# Nanobody substitutions at the surface of a cupin protein

The target was a quercetin dioxygenase-like cupin family protein from Flavobacteriales.

Target sequence: MEQIDVKIGEIGTKVLFETEHVKVWDLTLAPGEATKWHKHQMDYMFVVVKNGKVATEYINGEIENQDDEIGIVDFRKKDIPHRLVNNDNQEYKNIVVEFKATFSED

Starting nanobody, numbered sequentially along the chain: EVQLVESGGGLVQAGGSLRLSCAASGRTSSAYGMGWFRQAPGKERTFVARIGLGDGTTYYADSVKGRFTISRDNAKNTVYLQMNSLKPEDTAIYYCAAIILKTDGIVSFYWGQGTQVTVSS

Predicted structure:
């Protein structure tokens, strides 16, 4: 039986804006950089503001690759811990908006 | 400590069905989710399906969508994989997996021992 332990950290690089309704993050990754492993406790969306080939790596080994282009907007439900990896040769950036009405500690 | 016990594997003809079970025992605190991976001979272990704690959201690999159904018995901390319309390419060792919240913000990922599924043509 195999066991892998991971420390959970913050979602993005910097909190840009926060109210009782939303929390908004800047997420900036240099080439080859990854976010910390993190768990969204609320549903969220992201808006791509700099292009990049990125991968969402889930803690269970699932990988979702995507070619993010400026202006892409996507909505995501809270899910298992993951991290985002910049597999491109240029800086990647998106803005993450978390929706507080969907919060749960799960 | 957490233990995962798979059952329900076996030999079945193509087009048939099997139901796999995975019982989690030990620490009952906050599992984020449970699921199944499989490893075909000579291949890497790949994702099959998972079900989230709480809202029960399910996720499937494209290769099994519409044929496999994951479900959970919350009372027994047990996950099932109903496999219908089985094909020879579904032949693999099927591993149960669990994601468990531990203390101090640590998340642990556990694998079972696996159960063999063989689909004959």
């Amino acid at each position: 039986m195999e066991q892998i332990d991971v420390k959970i950290g913050e979602i993005g690089t910097k909190v840009l804006f926060e109210t009782e309704h939303v929390k908004v993050w800047d997420l900036t990754l240099a080439p080859g950089e990854a976010t910390k492993w993190h768990k969204h406790q609320m549903d969220y969306m992201f808006v791509v503001v700099k292009n990049g080939k990125v991968a969402t790596e889930y803690i269970n080994g699932e990988i979702e690759n995507q070619d993010d282009e400026i202006g892409i907007v996507d909505f995501r439900k809270k899910d298992i811990p993951h991290r985002l990896v910049n597999n491109d040769n240029q800086e990647y950036k998106n803005i993450v908006v978390e929706f507080k009405a969907t919060f749960s500690e799960d | 400590e957490v233990q995962l016990v798979e059952s329900g594997g076996g030999l079945v003809q193509a087009g048939g069905s099997l139901r796999l079970s995975c019982a989690a025992s030990g620490r009952t605190s906050s599992a984020y989710g449970m699921g199944w991976f499989r490893q075909a001979p000579g291949k890497e272990r790949t994702f099959v399906a998972r079900i989230g704690l709480g809202d029960g959201t399910t996720y499937y690999a494209d290769s099994v969508k519409g044929r496999f159904t994951i479900s959970r018995d919350n009372a027994k901390n047990t996950v099932y994989l109903q496999m219908n319309s089985l094909k020879p390419e579904d032949t693999a060792i099927y591993y149960c997996a669990a994601i468990i919240l531990k203390t101090d913000g640590i998340v642990s990922f556990y694998w079972g021992q696996g159960t063999q599924v063989t689909v004959s043509s």

All structures were predictions, and whether a substitution strengthened, weakened or maintained binding was assessed by computation rather than measurement.

## CDR3 and the target's N-terminal strand

The first candidate combined I99F, D104N and Y110E in CDR3 and scored below the starting design, which remained the lead. Originally, I99 lay against target I59 and I80, D104 grazed target K7, and Y110 rested on target Q3. The candidate could not be placed reliably on the target, so its new contacts were unknown and no single substitution could be blamed.

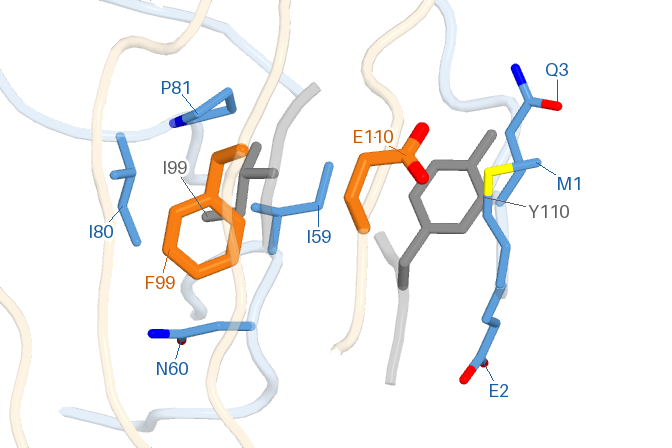
I99F and Y110E near target Q3, I59 and I80, with old side chains gray, new ones orange and target residues blue. These views use one predicted model apiece and draw its polar contacts as dashes; the text counts only contacts that most of the models share.

V107Y, also in CDR3, scored far above the starting design and became the current lead. Like valine, tyrosine formed a backbone hydrogen bond with target V6 and touched target I8 and P81, but it exchanged contact with I59 for K39. Binder F109 now met target I59 instead. The broad ring probably covered this largely nonpolar surface more fully than valine could.

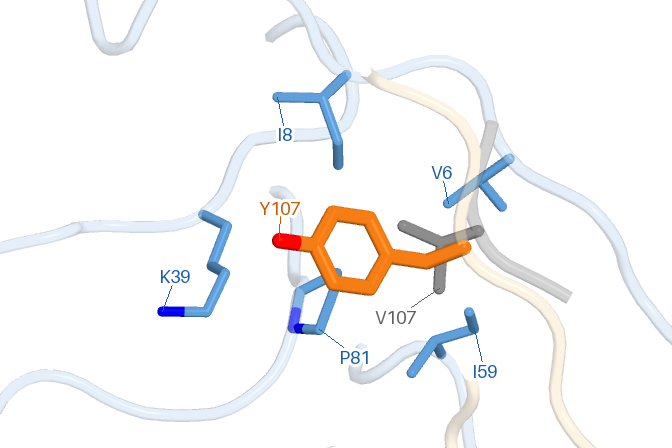
V107Y with target V6, I8, K39, I59 and P81.

## CDR1 and the loop around target D79

Together, Y32K and G33Y in CDR1 were expected to help binding, and both were carried forward. K32 kept the old tyrosine's contact and hydrogen bond with target D106 but let go of K39 and I80. Where glycine had made no steady contact, Y33 lay against target K39, D79 and I80, hydrogen bonding to K39 and the D79 backbone. Filling this space plausibly helped, although neither substitution was tested alone.

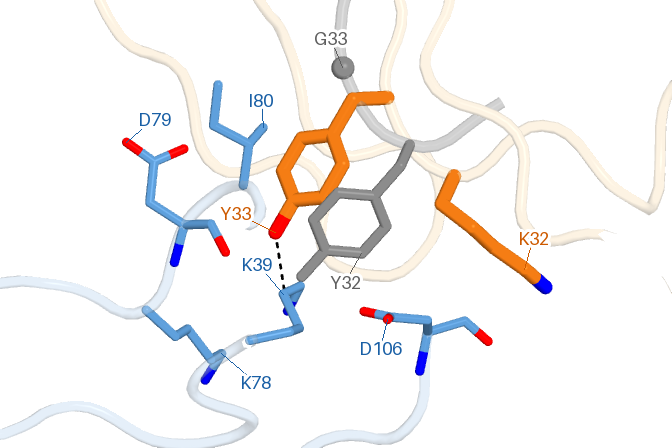
Y32K and G33Y with target K39, D79, I80 and D106.

## CDR3 and the patch at target I59, I80 and P81

A candidate carrying D55S in CDR2 with I99L and G105D in CDR3 scored above the current lead and replaced it. L99 retained target I59 and I80 and also reached P81, suggesting a closer fit to this hydrophobic patch. D105 met target K7 and formed a backbone hydrogen bond with I8, which the lead's glycine had only brushed. Binder position 55 remained peripheral, skimming target K78 and S104. The credit could not be divided among the three.

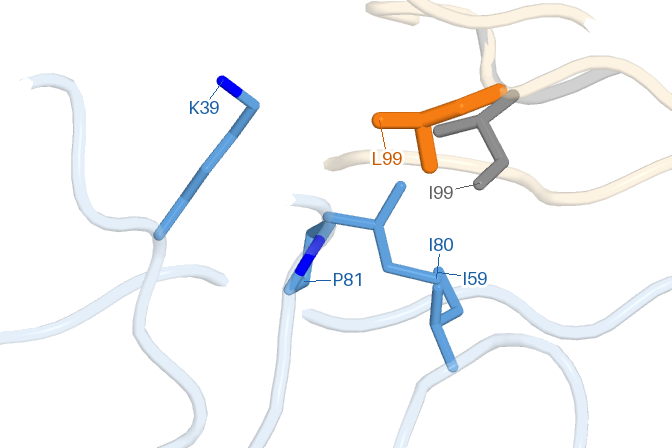
I99L with target K39, I59, I80 and P81.

F109Y scored level with the current lead and was not retained. Either ring lay against target I59 and N60, with the same backbone hydrogen bond to I4. The added hydroxyl found no evident partner, which may explain its neutrality.

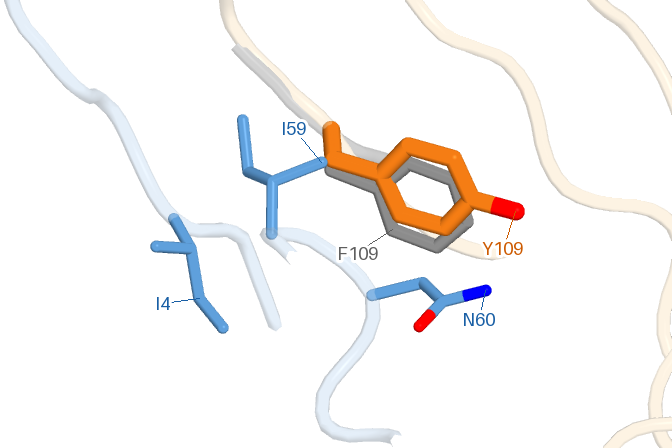
F109Y with target I4, I59 and N60.

L99D, K102R and F109D together were expected to hurt binding severely. In the lead, L99 and F109 both covered target I59, while K102 formed a salt bridge with target D5. No dependable arrangement of the new complex emerged. Burying carboxylates against nonpolar side chains is costly, making the aspartates the likelier cause.

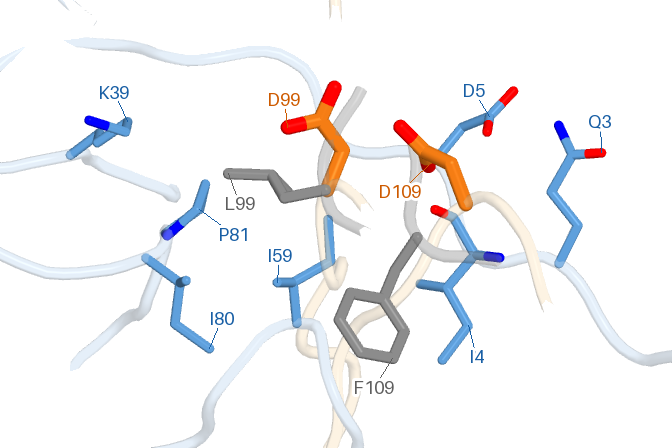
L99D and F109D laid onto the lead's pose, near target I4, I59, I80 and P81.

The combination of L99Y, D105Q and I106Y scored below the current lead. Y99 kept target I59 and I80 and gained a hydrogen bond to N60, but lost leucine's contact with P81. Q105 preserved the backbone bond to target I8 while leaving K7, and binder Y106 touched target V6 as well as K7. A ring may have suited position 99 less well than leucine, but the mixed gains and losses did not settle the cause.

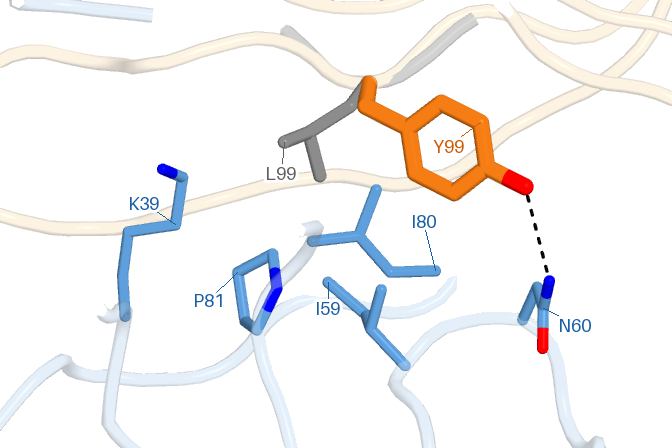
L99Y with target I59, N60, I80 and P81.

Y59L in CDR2, with L99Q and I106S in CDR3, scored far below the current lead. Binder Y59 had rested on target K77 and D79 and hydrogen bonded to the backbone of K77 and K78, while binder I106 had leaned on target K7. The candidate's position on the target was uncertain. Losing the tyrosine hydroxyl and bringing a polar amide to the hydrophobic patch were both plausible liabilities.

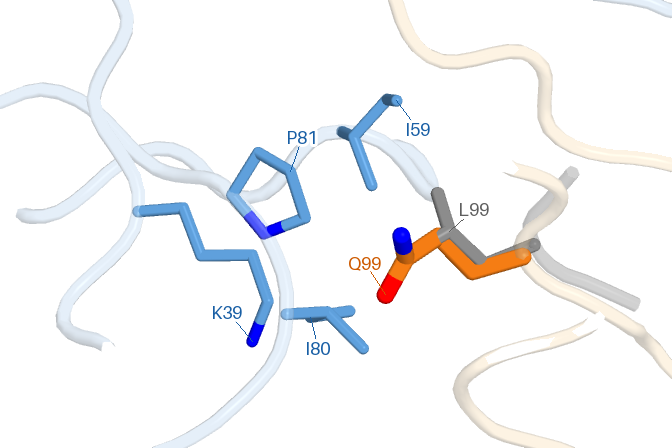
L99Q with target K39, I59, I80 and P81.

On its own, K102R was expected to leave binding essentially unchanged, and lysine was kept. Arginine reproduced the salt bridge to target D5, so either positive side chain appeared adequate. This also pointed to the aspartates in the earlier L99D, K102R and F109D candidate.

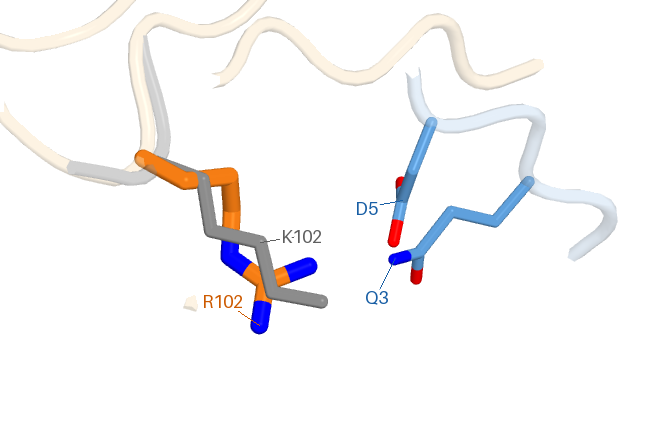
K102R with target Q3 and D5.

Pairing Y59L with L99R was expected to hurt greatly, and no trustworthy binding geometry was obtained. Leucine could not supply the tyrosine's hydrogen bonds to the target K77 and K78 backbone, and arginine brought charge where L99 had met target I59, I80 and P81. Since Y59L also accompanied L99Q, the effects of the two positions remained entangled.

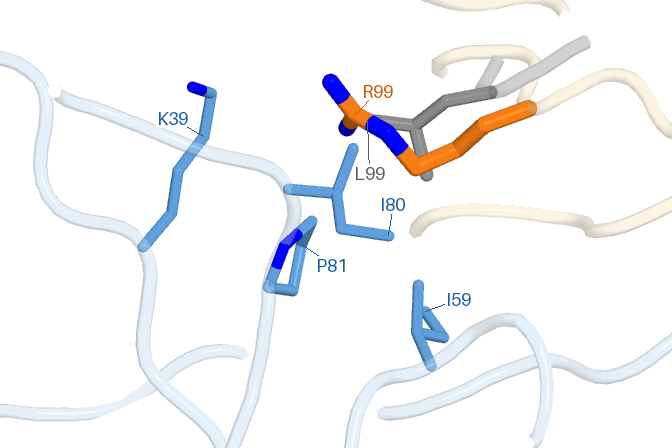
L99R with target K39, I59, I80 and P81.

## Aromatic side chains of CDR1 and CDR3

K32N and Y33D in CDR1, combined with F109T in CDR3, scored far below the current lead. N32 scarcely reached target D106, which lysine had contacted. D33 still touched target I80, but lost the tyrosine's hydrogen bonds to the K78 and D79 backbone and sat close to the negative charge of D79. T109 lost the backbone bond to target I4 and only grazed I59 and N60. Repulsion and lost packing probably both contributed.

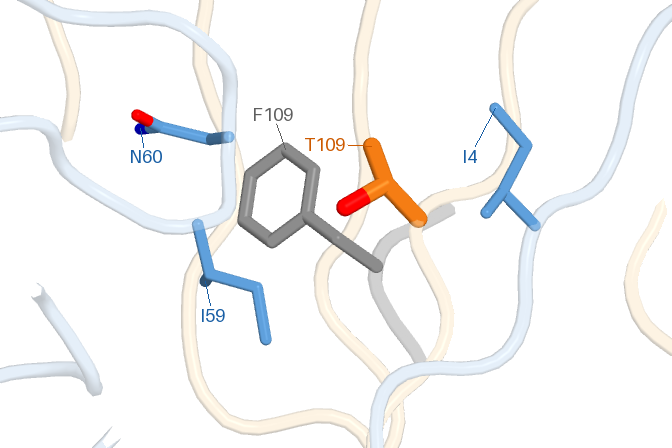
F109T with target I4, I59 and N60.

Y107G alone was expected to hurt binding substantially. The backbone hydrogen bond to target V6 survived, but the ring's contacts with target I8, K39 and P81 disappeared, as did a hydrogen bond it made to D106 in this lead. Backbone pairing apparently could not compensate for the missing side chain, and glycine may also have loosened the loop.

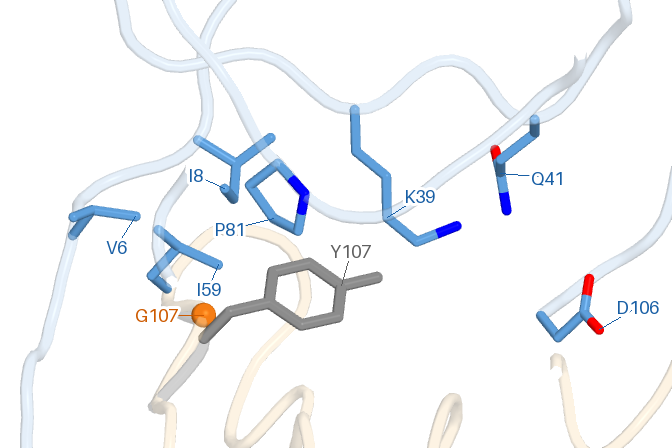
Y107G with target V6, I8, K39, P81 and D106.

Y107N with F109D likewise scored far below the current lead, and the model could not settle on a position for the binder. The original rings had covered target I8, K39 and P81, and target I59 and N60, respectively. Smaller polar side chains were presumably poor replacements on these surfaces, although their separate costs were unknown.

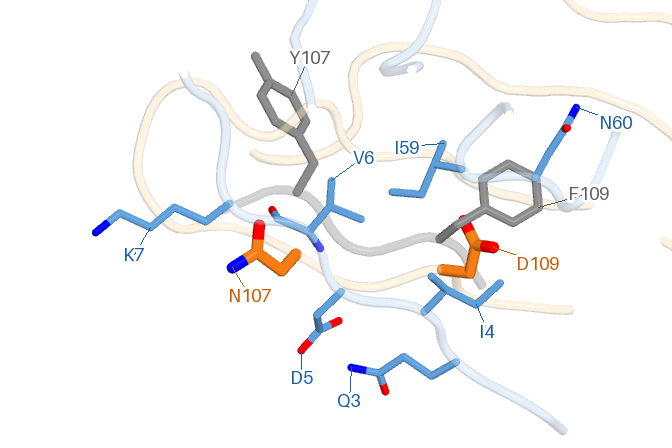
Y107N and F109D laid onto the lead's pose, near target I4, V6, I59 and N60.

## CDR2 and the target's acidic residues

G54Q in CDR2 was expected to help, and this candidate became the current lead. Glycine had only skirted target E105 and D106, at the end of the chain, whereas glutamine lay against both and hydrogen bonded to their backbone. Binder Y33, L53 and S55 also gained contacts with target D106, while Y107 lost its hydrogen bond there. Similar neighbouring shifts had appeared with the unfavorable Y107G, so the reach of glutamine's neutral amide was the more persuasive explanation.

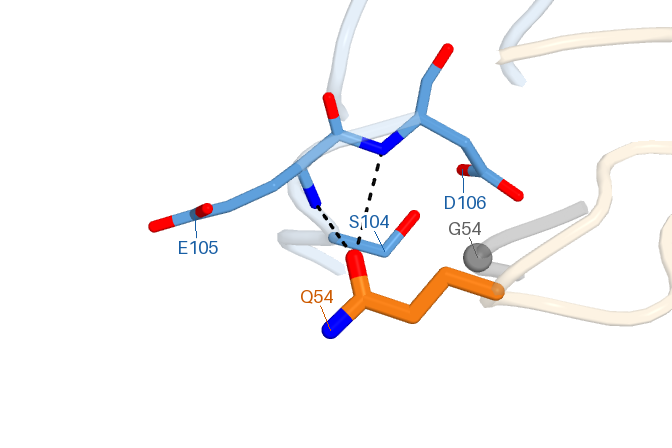
G54Q with target S104, E105 and D106.

R50Y in CDR2, together with F109V and Y110I in CDR3, scored about even with the current lead and was set aside. Y50 kept contact with target I80 but traded arginine's salt bridges to E62 and D79 for a hydrogen bond and packing with D79. V109 retained only target I59, losing N60 and the backbone bond to I4. I110 left target M1 and hardly met Q3. New framework contacts, from binder F47 to target E62 and binder Y95 to target M1, may have offset these losses, but the contacts did not clearly explain the tie.

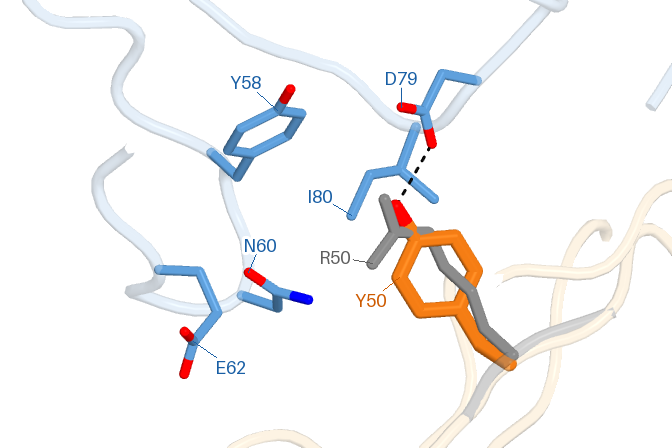
R50Y with target E62, D79 and I80.

## Side chains along the CDR3 strand and the loops beside it

Y107F was expected neither to help nor to hurt appreciably, so tyrosine stayed. Phenylalanine preserved the backbone bond to target V6 and the contacts with I8, K39 and P81. Taken with the valine and glycine results, this suggested that the ring mattered and its hydroxyl was dispensable.

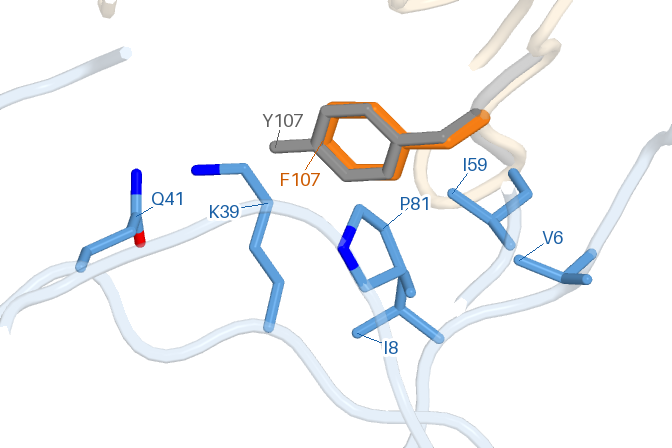
Y107F with target V6, I8, K39 and P81.

A candidate with Y59N, L99V and Y110R scored below the current lead. Binder N59 lost the tyrosine's hydrogen bonds to the target K77 and K78 backbone and only brushed D79. V99 still touched target I59, I80 and P81, while R110 kept target Q3 but lost M1. The salt bridge from framework R45 to target E2 also disappeared. The clearest local loss lay at binder position 59, though it was not isolated.

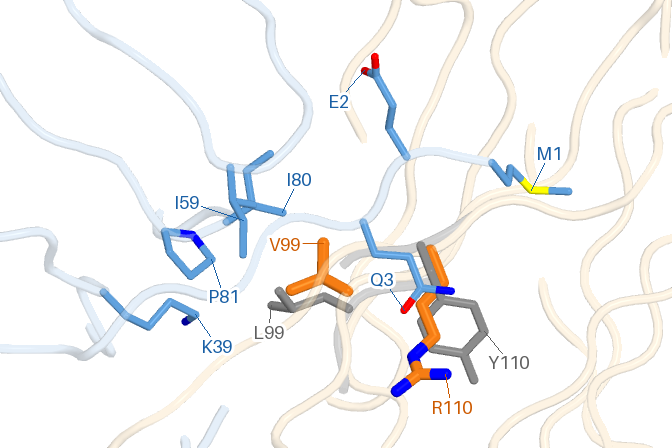
L99V and Y110R with target M1, Q3, I59, I80 and P81.

Y33T in CDR1 and T57A in CDR2 were jointly expected to hurt binding considerably. T33 touched only target I80, giving up the tyrosine's contacts with D79 and D106 and its hydrogen bonds to the K78 and D79 backbone. A57 lost threonine's contact with target K77. Both shorter side chains probably left this loop less well covered, and a new salt bridge from binder K32 to target E105 did not rescue the candidate.

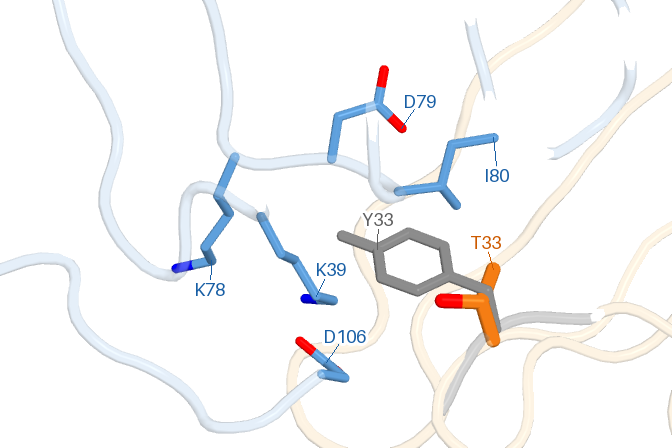
Y33T with target K78, D79, I80 and D106.

D105S in CDR3 scored on a par with the current lead and was not adopted. Serine lost aspartate's contact with target K7 but maintained the backbone hydrogen bond to I8, suggesting that the negative charge contributed little here.

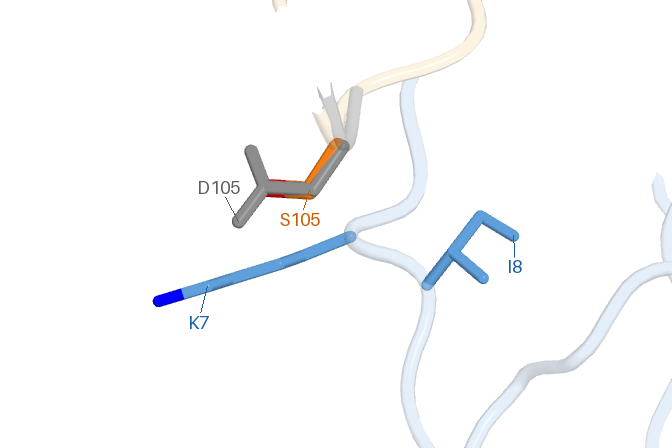
D105S with target K7 and I8.

## The interface as a whole

The best design was the lead established by G54Q, carrying Y32K, G33Y, G54Q, D55S, I99L, G105D and V107Y. It scored far above the starting nanobody, and its interface was predicted with confidence.

Final sequence: EVQLVESGGGLVQAGGSLRLSCAASGRTSSAKYMGWFRQAPGKERTFVARIGLQSGTTYYADSVKGRFTISRDNAKNTVYLQMNSLKPEDTAIYYCAALILKTDDIYSFYWGQGTQVTVSS

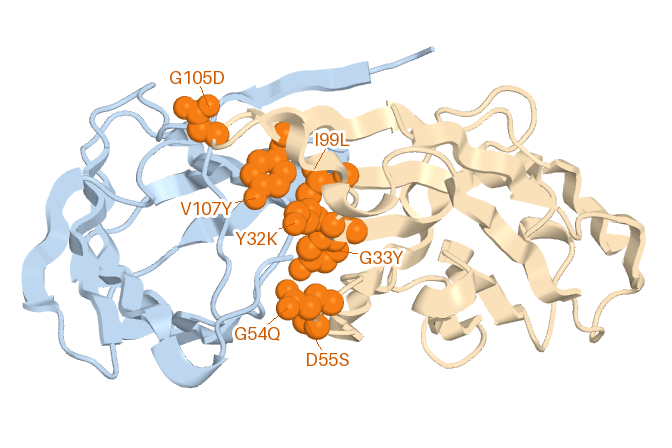
The whole final complex, with the target pale blue, the binder pale orange and side chains differing from the start as orange spheres.

The predictions favored a CDR3 whose backbone paired with target I4, V6 and I8 while its side chains covered the adjoining nonpolar surface. The clearest preference was for an aromatic ring at binder position 107, either tyrosine or phenylalanine, against target I8, K39 and P81. Binder position 99 appeared best served by leucine against target I59, I80 and P81. Position 109 accepted either ring, and valine in one combination. Lysine and arginine served equally at 102, opposite target D5, while 105 did not need its charge.

Outside CDR3, the predictions favored glutamine at binder position 54, reaching the backbone of target E105 and D106. Tyrosines at binder positions 33 and 59 combined packing with hydrogen bonds to the target's K77–D79 backbone, although their support came only from combined substitutions.

The predictions argued against removing the ring at 107. With less certainty, they also disfavored charged or polar residues at 99, small polar or acidic residues at 109, and shorter replacements for the tyrosines at 33 and 59, including an aspartate beside target D79.